# An antibody Fv against the Thoeris anti-defense protein Tad2

A lone tryptophan marks this site on a Tad2 family protein from Lactiplantibacillus plantarum, a surface of helices and loops that also offers tyrosines, asparagines and acidic side chains. All structures and outcomes here were computed, with no binding measurements behind them.

Target, possibly one domain of the protein: MKFEEALELVKVGKSVRRSSWIDNKRIFLAGVDMNYDPIILSATEDEINNGLLSALPHRSDYQALEDYEDVLEKYSENWGYVANSKDLLAKNWEPLD

Starting Fv: VH: QVQLQESGAELVRPGASVKLSCKASGYTSTDYYLNWVKQRPGQGLEWIGNINLSNGNTNYNQKFKDKATLTVDKSSNTAYIQLSSPTSEDSAVYYCTRQGPFEDYWGQGTTLTVSA VL: DIQLTQSPALMSASPGEKVTMTCSASSSVRFMYWYQQKPRSSPKPWIYLASTLASGVPARFSGSGSGTSYSLTISSMEAEDAATYYCQQLQKAPSTFGGGTKLELK

The two are predicted to dock like this:
Amino acid sequence: MKFEEALELVKVGKSVRRSSWIDNKRIFLAGVDMNYDPIILSATEDEINNGLLSALPHRSDYQALEDYEDVLEKYSENWGYVANSKDLLAKNWEPLD
Amino acid sequence: QVQLQESGAELVRPGASVKLSCKASGYTSTDYYLNWVKQRPGQGLEWIGNINLSNGNTNYNQKFKDKATLTVDKSSNTAYIQLSSPTSEDSAVYYCTRQGPFEDYWGQGTTLTVSA
Amino acid sequence: DIQLTQSPALMSASPGEKVTMTCSASSSVRFMYWYQQKPRSSPKPWIYLASTLASGVPARFSGSGSGTSYSLTISSMEAEDAATYYCQQLQKAPSTFGGGTKLELK
């Protein structure tokens, strides 16, 4: 599928990848910031399943919105997905379930 | 706020199957992995495997795949490790843990003694 | 599997001495995690993401490194710092720990 179709799946909580990716990397939604922009991460299956990214921050775990957003920014800084033009124009995106 | 409460110490004879528990509390979601870690007396730490509390998915260290069986009771938020055919090499403290990049929680550990 | 080799396995330090221990990975990892463990206690989270101190960890502790080489440093040894320290990688299955560095008070 095209990137824009894959992105709609990510926004509803699904993981997607390009079929050409050699590793078990996928992209997925971590949350939204105060501007309602989605925070999308890129990580491998091992990073998720080993517990490193197995529990994403929930807004309800933080009293102050600022504290929640500071944690989301730490995730974005370390695992933030950055699309390049090949990703944006690719047609080989696929869901992982 | 987050708590992992493990079952009490066990003394078993070789070959008597044993099942240890870890009750999780203080979470808003159950879609996360709970890990089991083994520590023999005076030795280091070994990761056994983990289980997702929401869907029961498991990942095993190959070394422990024939020794340990991980299960979950979703209604009580309790994870279990069952050790088959215990030997003296299975005598250890067994920890359950929830690990993440910015947070890390460990149970108090369960001491298993396998004694002839 | 990613092997973590901690060095030295055993060391002693007098109060006020600077302490440095290392954790080497058999292949590159993005982050390293450190735990402090005292006898009859569970491991305590000590350092996250190679360099971020866990809550309640004294400022005399620091972590550094990247790739395959990581270290934990105590700027000035105190008696309460005597413990075993473990490193862990959480990036590739199976998760692995180093063999530990036992730090004793001299």
């Amino acid at each position: 599928m095209k990137f824009e179709e894959a992105l709609e799946l990510v926004k509803v909580g699904k993981s997607v990848r390009r079929s050409s990716w050699i590793d078990n990397k996928r992209i997925f939604l971590a949350g939204v910031d105060m501007n309602y922009d989605p925070i999308i991460l890129s990580a491998t299956e091992d990073e998720i399943n080993n517990g490193l990214l197995s529990a994403l921050p929930h807004r309800s775990d933080y009293q102050a919105l600022e504290d929640y957003e500071d944690v989301l920014e730490k995730y974005s800084e370390n695992w933030g997905y950055v699309a390049n033009s090949k990703d944006l124009l690719a047609k080989n995106w696929e869901p992982l379930d | 706020q987050v708590q992992l409460q493990e079952s009490g110490a066990e003394l078993v004879r070789p070959g008597a199957s044993v099942k240890l528990s870890c009750k999780a509390s203080g979470y808003t979601s159950t879609d996360y992995y709970l890990n089991w870690v083994k520590q023999r007396p005076g030795q280091g730490l070994e990761w056994i495997g983990n289980i997702n509390l929401s869907n029961g998915n498991t990942n095993y260290n190959q070394k422990f795949k024939d020794k340990a069986t991980l299960t979950v009771d979703k209604s009580s938020n309790t994870a279990y490790i069952q050790l088959s055919s215990p030997t003296s090499e299975d005598s250890a403290v067994y920890y359950c843990t929830r690990q993440g990049p910015f947070e890390d929680y460990w149970g108090q550990g369960t001491t298993l003694t396998v004694s002839a | 599997d990613i092997q973590l080799t901690q060095s030295p396995a055993l060391m002693s330090a007098s109060p006020g001495e600077k302490v440095t221990m290392t954790c080497s990975a058999s292949s590159s990892v993005r982050f390293m995690y450190w735990y402090q463990q005292k006898p009859r206690s569970s491991p305590k989270p000590w350092i996250y993401l190679a360099s971020t101190l866990a809550s309640g960890v004294p400022a005399r502790f620091s972590g550094s490194g990247s790739g395959t080489s990581y270290s934990l440093t105590i700027s000035s040894m105190e008696a309460e710092d005597a413990a075993t320290y473990y490193c862990q990688q959480l990036q590739k299955a199976p998760s692995t720990f180093g063999g530990g560095t036992k730090l004793e008070l001299k």

Numbering is sequential along each chain. Initially, heavy-chain P101 and F102 lay against target Y75 and W79, light-chain Y33 and L90 met target L52, and both chains hydrogen-bonded to the target's N49–N50 stretch. Each candidate was made from, and compared with, the best design so far, the incumbent.

## Heavy-chain F102K and light-chain R30K

Heavy-chain F102K with light-chain R30K gave a far poorer predicted binder that could not be reliably placed. F102 had rested against target K74, Y75 and W79, while R30 bonded to the backbone of target N78. Replacing a ring with a positive charge beside K74 was plausibly costly.

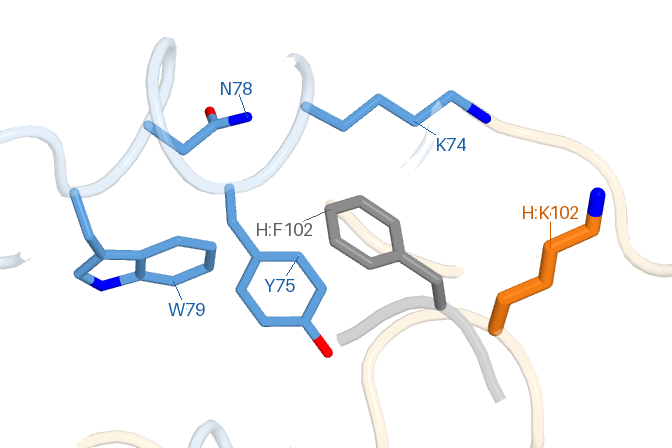
Heavy-chain F102K overlaid on the earlier pose, with the old side chain gray, the new one orange and target K74, Y75, N78 and W79 blue. Here and below, any dashes link polar atoms that lie close in one sampled model; a bond that most other predictions lack is treated as absent in the text.

## Heavy-chain D31L and light-chain S95Q

Predicted affinity fell with heavy-chain D31L and light-chain S95Q, and the pose became uncertain. The original residues had only grazed target S54 and N50, respectively, so their contacts do not explain the decline.

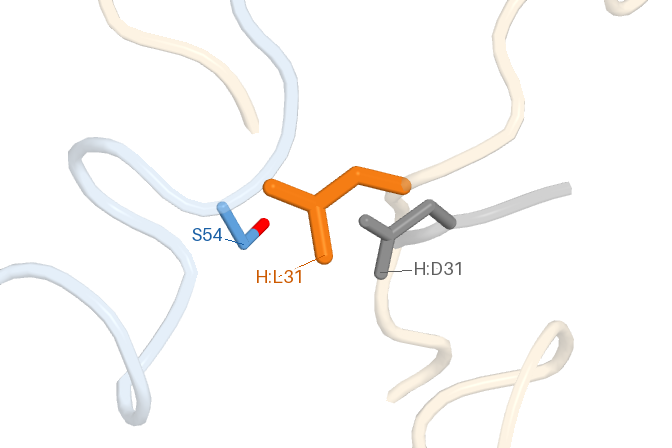
Heavy-chain D31L near target S54, overlaid on the earlier pose.

## Heavy-chain Y32S/Q99Y

Heavy-chain Y32S/Q99Y ranked far lower, without a dependable pose. One substitution removed the ring lying against target A55. The other put a ring where glutamine had skimmed target G51, L52 and S54, possibly crowding that loop.

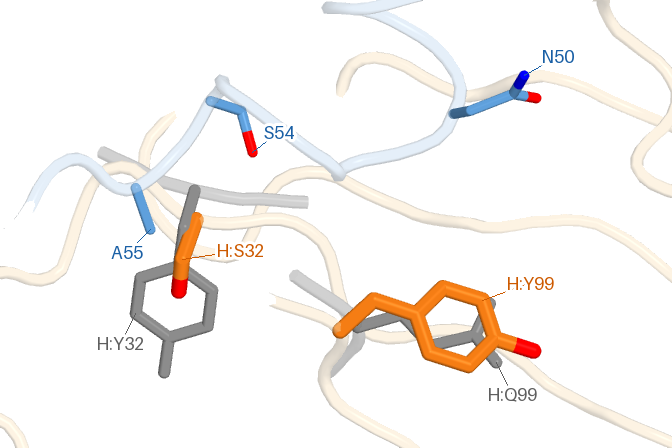
Heavy-chain Y32S/Q99Y with target N50, S54 and A55.

## Heavy-chain N35E/P101F

With heavy-chain N35E/P101F, predicted affinity was much lower and the docking unresolved. P101 had nestled against target L52, Y75 and W79; phenylalanine is bulkier and lacks proline's hold on the backbone. N35E also added charge near target N50.

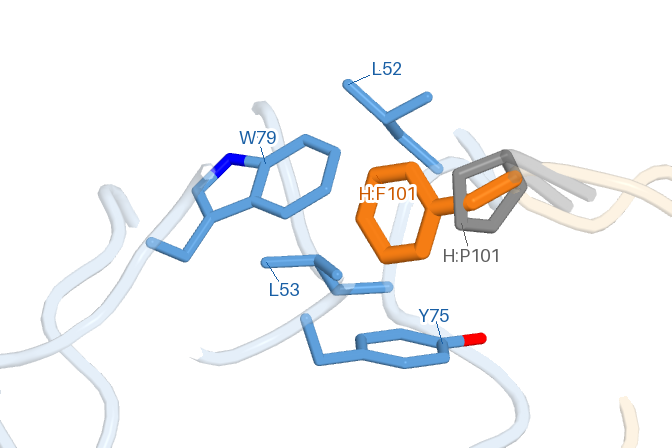
Heavy-chain P101F overlaid on the earlier pose, with target L52, L53, Y75 and W79.

## Heavy-chain N59W and light-chain S95N

The candidate carrying heavy-chain N59W and light-chain S95N ranked far lower and found no convincing placement. Both substitutions enlarged residues at the fringe of target N49 and N50, where slight contact need not have meant spare room.

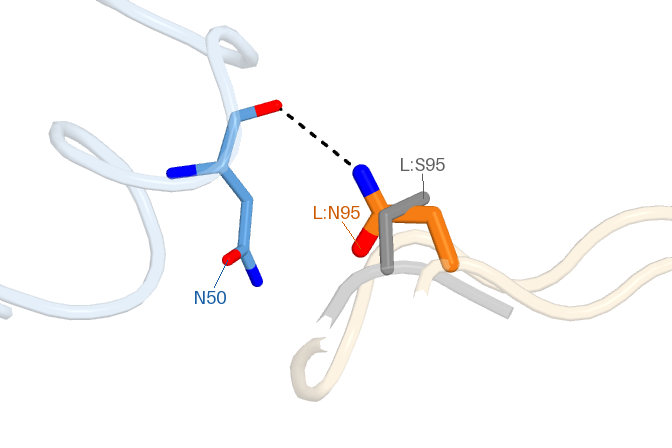
Light-chain S95N beside target N50.

## Heavy-chain F102W and light-chain K92N/A93Y

Heavy-chain F102W with light-chain K92N/A93Y made a much poorer predicted binder of uncertain orientation. The ring against target K74, Y75 and W79 grew, as did the alanine near target D46 and N50. K92 had bonded to target N50 through its backbone, which asparagine could also offer. No single cause stood out.

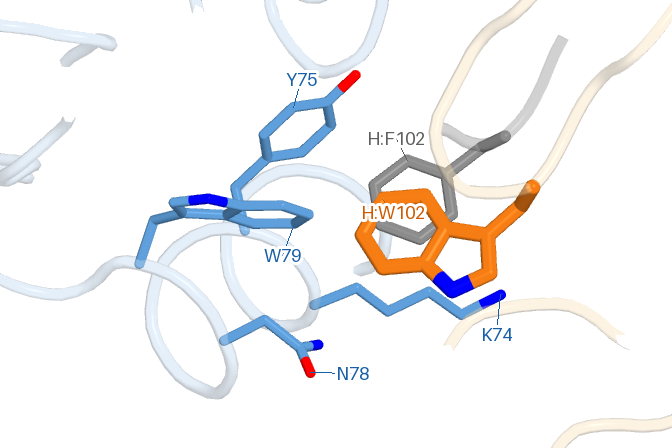
Heavy-chain F102W with target K74, Y75, N78 and W79.

## Heavy-chain Q99N/E103L and light-chain R30K

Predicted affinity rose with heavy-chain Q99N/E103L and light-chain R30K, and this candidate became the incumbent. In a shifted pose, N99 lay against target G51 and bonded to its backbone, while its own backbone bonded to target S54. The shorter amide apparently fitted a loop that glutamine had only brushed.

L103 made no consistent contact. K30 kept the bond to target N78 and reached W79, while heavy-chain P101 left target Y75 and W79 for P57. Credit could not be divided among the substitutions.

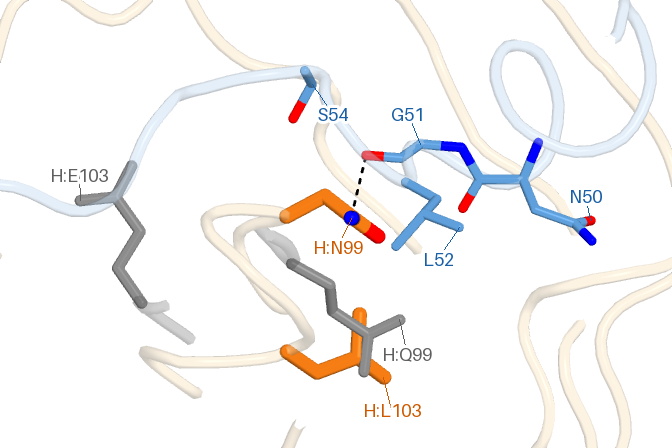
Heavy-chain Q99N/E103L with target N50, G51, L52 and S54, the old binder overlaid on the new pose.

## Light-chain Y48I/S55R

Light-chain Y48I/S55R ranked lower. R55, replacing a serine that grazed target D61, gained a salt bridge to target E66 and a bond to the A64 backbone. However, isoleucine lost the hydrogen bond and packing that Y48 had with target Y62, and light-chain L49 left target W79. Those losses may have outweighed the new charge pair.

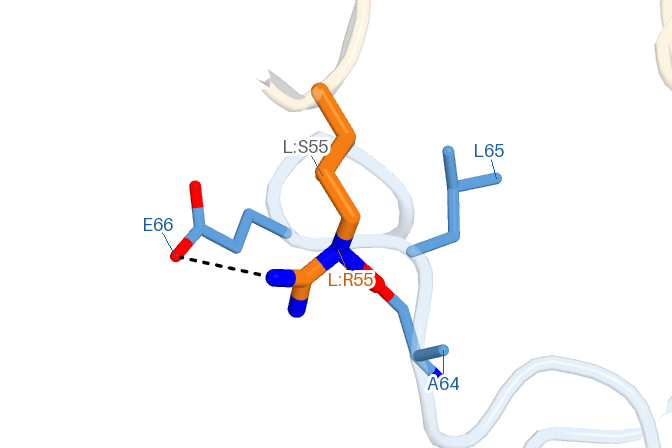
Light-chain S55R with target A64, L65 and E66, the old binder overlaid on the new pose.

## Light-chain T52S/A93F

Light-chain T52S/A93F was a better predicted binder and took over as incumbent. Alanine had met only target D46; F93 spread across D46, N49 and N50 and bonded to D46 through its backbone. S52 kept the hydrogen bond to target K74 and added packing there. Broader coverage probably helped, although light-chain K30 lost target N78 and W79.

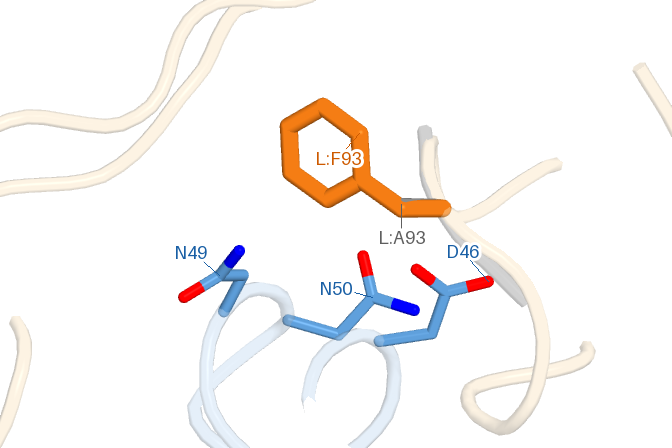
Light-chain A93F with target D46, N49 and N50.

## Heavy-chain Y33S/N99Y and light-chain F93R

Predicted affinity fell steeply with heavy-chain Y33S/N99Y and light-chain F93R, leaving no credible pose. The candidate gave up Y33's packing against target G51 and S54, the amide bonded to G51, and the ring covering target D46, N49 and N50. Arginine's possible attraction to D46 did not rescue the combination.

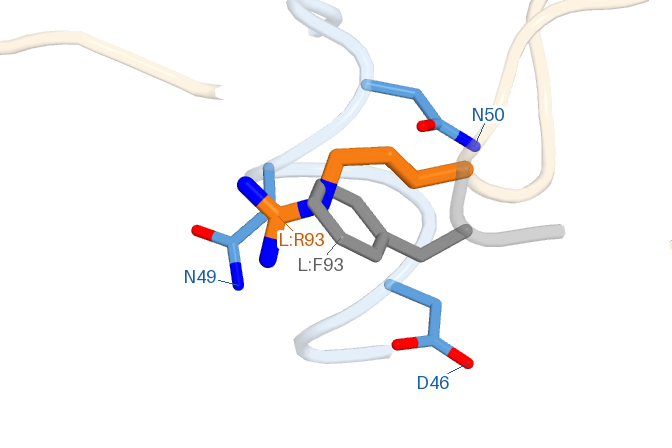
Light-chain F93R with target D46, N49 and N50.

## Heavy-chain P101A and light-chain P94Y

Heavy-chain P101A with light-chain P94Y ranked much lower and could not be docked reliably. P101 had leaned on target Y75, whereas P94 scarcely reached target N50. Losing both prolines may have loosened the two CDR3 loops.

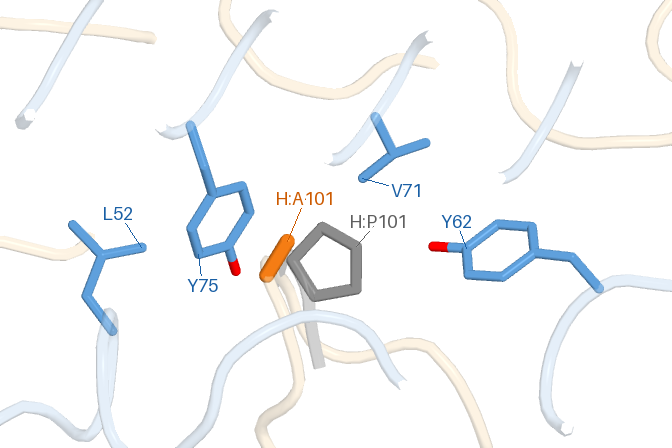
Heavy-chain P101A overlaid on the earlier pose, with target L52, Y62, V71 and Y75.

## Heavy-chain G100F and light-chain S95H

A far poorer predicted binder, with no settled pose, came from heavy-chain G100F and light-chain S95H. The original residues had bonded through their backbones to target Y75 and N50, respectively. Such close approaches probably left little space for rings.

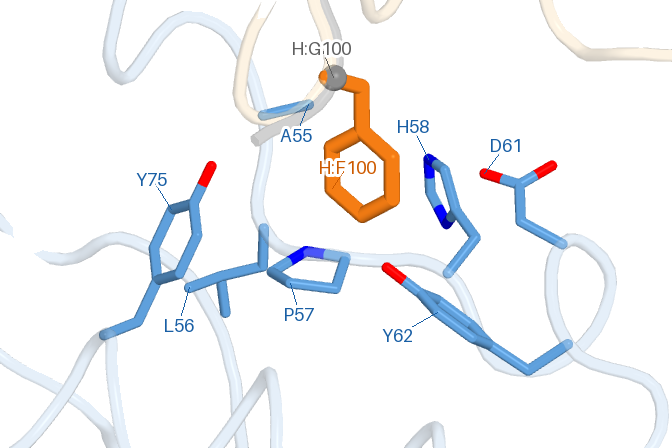
Heavy-chain G100F overlaid on the earlier pose, with target A55, L56, P57, H58, D61, Y62 and Y75.

## Heavy-chain N99E and light-chain S52D

For heavy-chain N99E with light-chain S52D, predicted affinity was far lower and the placement doubtful. Glutamate lacks the amide hydrogens that N99 could donate to the backbone of target G51. Aspartate might have paired with target K74, serine's partner, but both substitutions added negative charge against an acidic site.

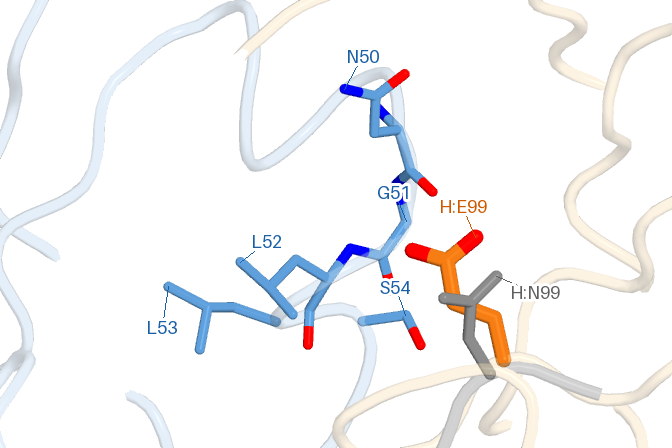
Heavy-chain N99E overlaid on the earlier pose, with target N50, G51, L52, L53 and S54.

## Light-chain L90M/S95A

Light-chain L90M/S95A left predicted affinity essentially unchanged, and the incumbent stayed. Methionine met target L52 as leucine had, and both positions kept their backbone bonds to target N50, which A95 also lay against. The serine hydroxyl appeared dispensable.

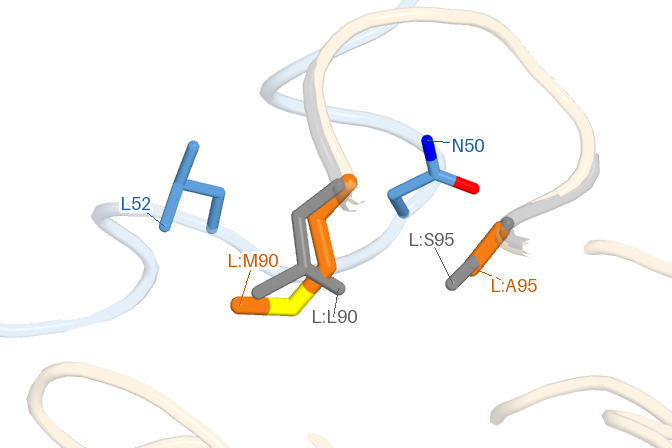
Light-chain L90M/S95A with target N50 and L52.

## Heavy-chain P101T and light-chain L49P/S52N

Heavy-chain P101T with light-chain L49P/S52N ranked lower. T101 still met target Y75, but P49 exchanged leucine's packing against target K74 and W79 for a backbone bond to N78. N52 lost the hydrogen bond to K74. A thinner interface along this helix was a plausible cause.

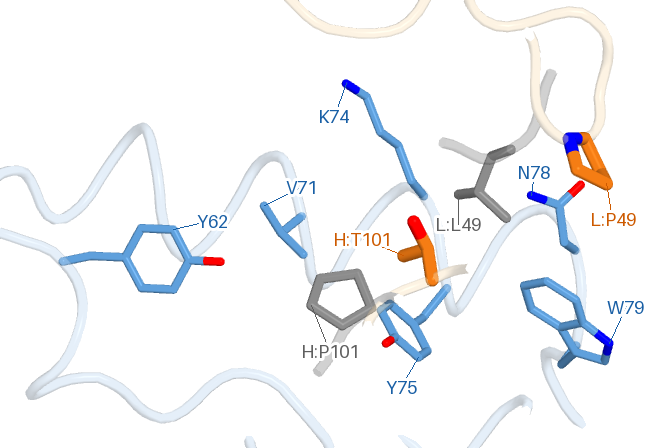
Heavy-chain P101T and light-chain L49P with target Y62, V71, K74, Y75, N78 and W79.

## Heavy-chain D31Y/N35S

Heavy-chain D31Y/N35S ranked about level with the incumbent and was not kept. Y31 surrendered a hydrogen bond to target H58 and merely skimmed S54 and A55, while S35 lost a faint contact with target N50. Heavy-chain N99 switched its bond from the target's G51 backbone to that of N50. Neither edited position seemed central.

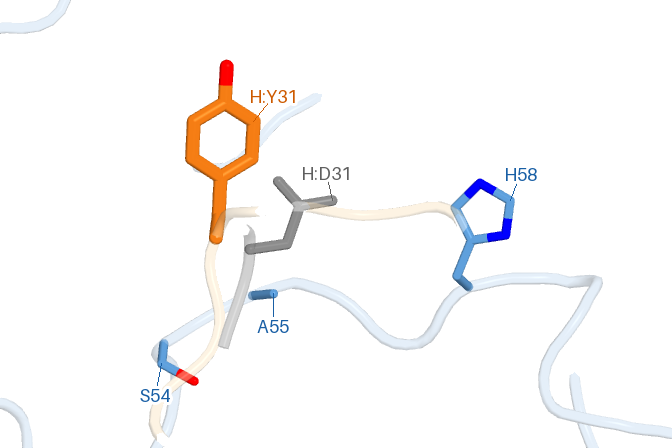
Heavy-chain D31Y with target S54, A55 and H58.

## Light-chain K30S/Y48T

Predicted affinity was higher with light-chain K30S/Y48T, which became the incumbent. Y48 had by then only grazed target V71 and K74; threonine packed against target Y62 and hydrogen-bonded to it, a bond isoleucine could not supply. Heavy-chain P101 moved from target Y75 to P57, and heavy-chain F102 met target D61.

S30 had no lasting contact, so the salt bridge to target E47 disappeared, as did another between heavy-chain R98 and target D61. The closer fit around Y62 may have compensated.

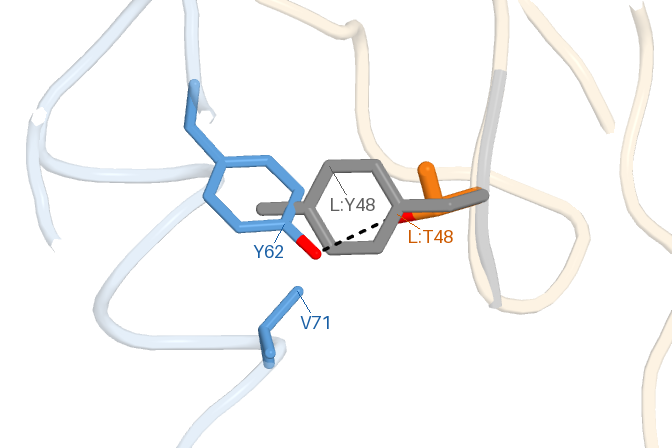
Light-chain Y48T with target Y62 and V71, the old binder overlaid on the new pose.

## Heavy-chain N99Q and light-chain L53P/F93L

Heavy-chain N99Q with light-chain L53P/F93L ranked far lower, with no trustworthy pose. Glutamine lengthened the amide fitted to target G51, and leucine replaced the ring against target D46 and N49. L53's backbone had bonded to target Q63 and D67, an arrangement probably disrupted by proline, which has no backbone NH.

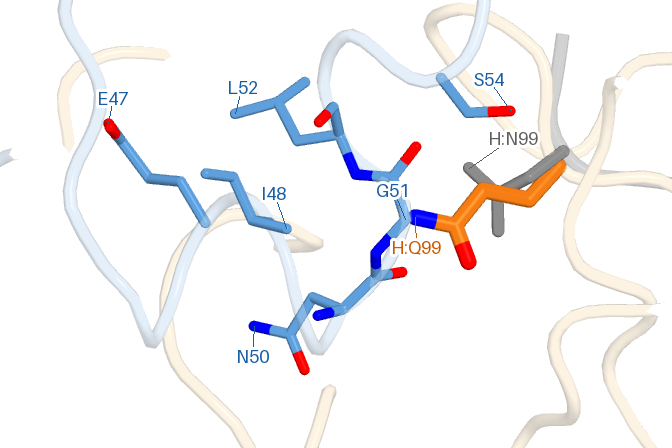
Heavy-chain N99Q overlaid on the earlier pose, with target E47, I48, N50, G51, L52 and S54.

## The final design and what the target wants

The best design carried heavy-chain Q99N/E103L and light-chain R30S/Y48T/T52S/A93F. It was a far better predicted binder than the start, with a confidently modelled interface.

Final Fv: VH: QVQLQESGAELVRPGASVKLSCKASGYTSTDYYLNWVKQRPGQGLEWIGNINLSNGNTNYNQKFKDKATLTVDKSSNTAYIQLSSPTSEDSAVYYCTRNGPFLDYWGQGTTLTVSA VL: DIQLTQSPALMSASPGEKVTMTCSASSSVSFMYWYQQKPRSSPKPWITLASSLASGVPARFSGSGSGTSYSLTISSMEAEDAATYYCQQLQKFPSTFGGGTKLELK

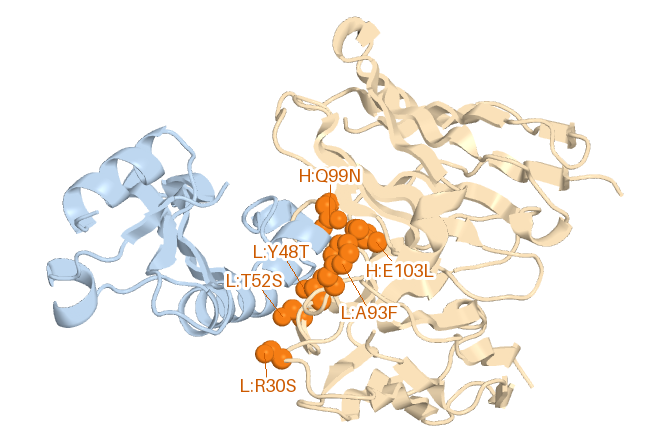
The final complex, with the target pale blue, the binder pale orange and side chains that differ from the start as orange spheres.

Because substitutions came in groups, individual preferences remained inferences. Along the target's D46–S54 stretch, the predictions favored a short amide at heavy-chain 99, phenylalanine at light-chain 93, leucine or methionine at light-chain 90, and serine or alanine at light-chain 95, with binder backbone bonds surrounding target N50.

Around target Y62 and Q63, they favored a small hydroxyl side chain at light-chain 48, serine at light-chain 52 and an available backbone at light-chain 53. Hydrophobic light-chain F31 and L49 covered target K74 and W79, while heavy-chain G100, P101 and F102 were best left in place.

The predictions argued against bulk at heavy-chain 99–101 or light-chain 95, acid facing the target's G51 backbone, and new prolines in the light-chain CDR2. Close packing and backbone hydrogen bonds accompanied higher predicted affinity more consistently than salt bridges did.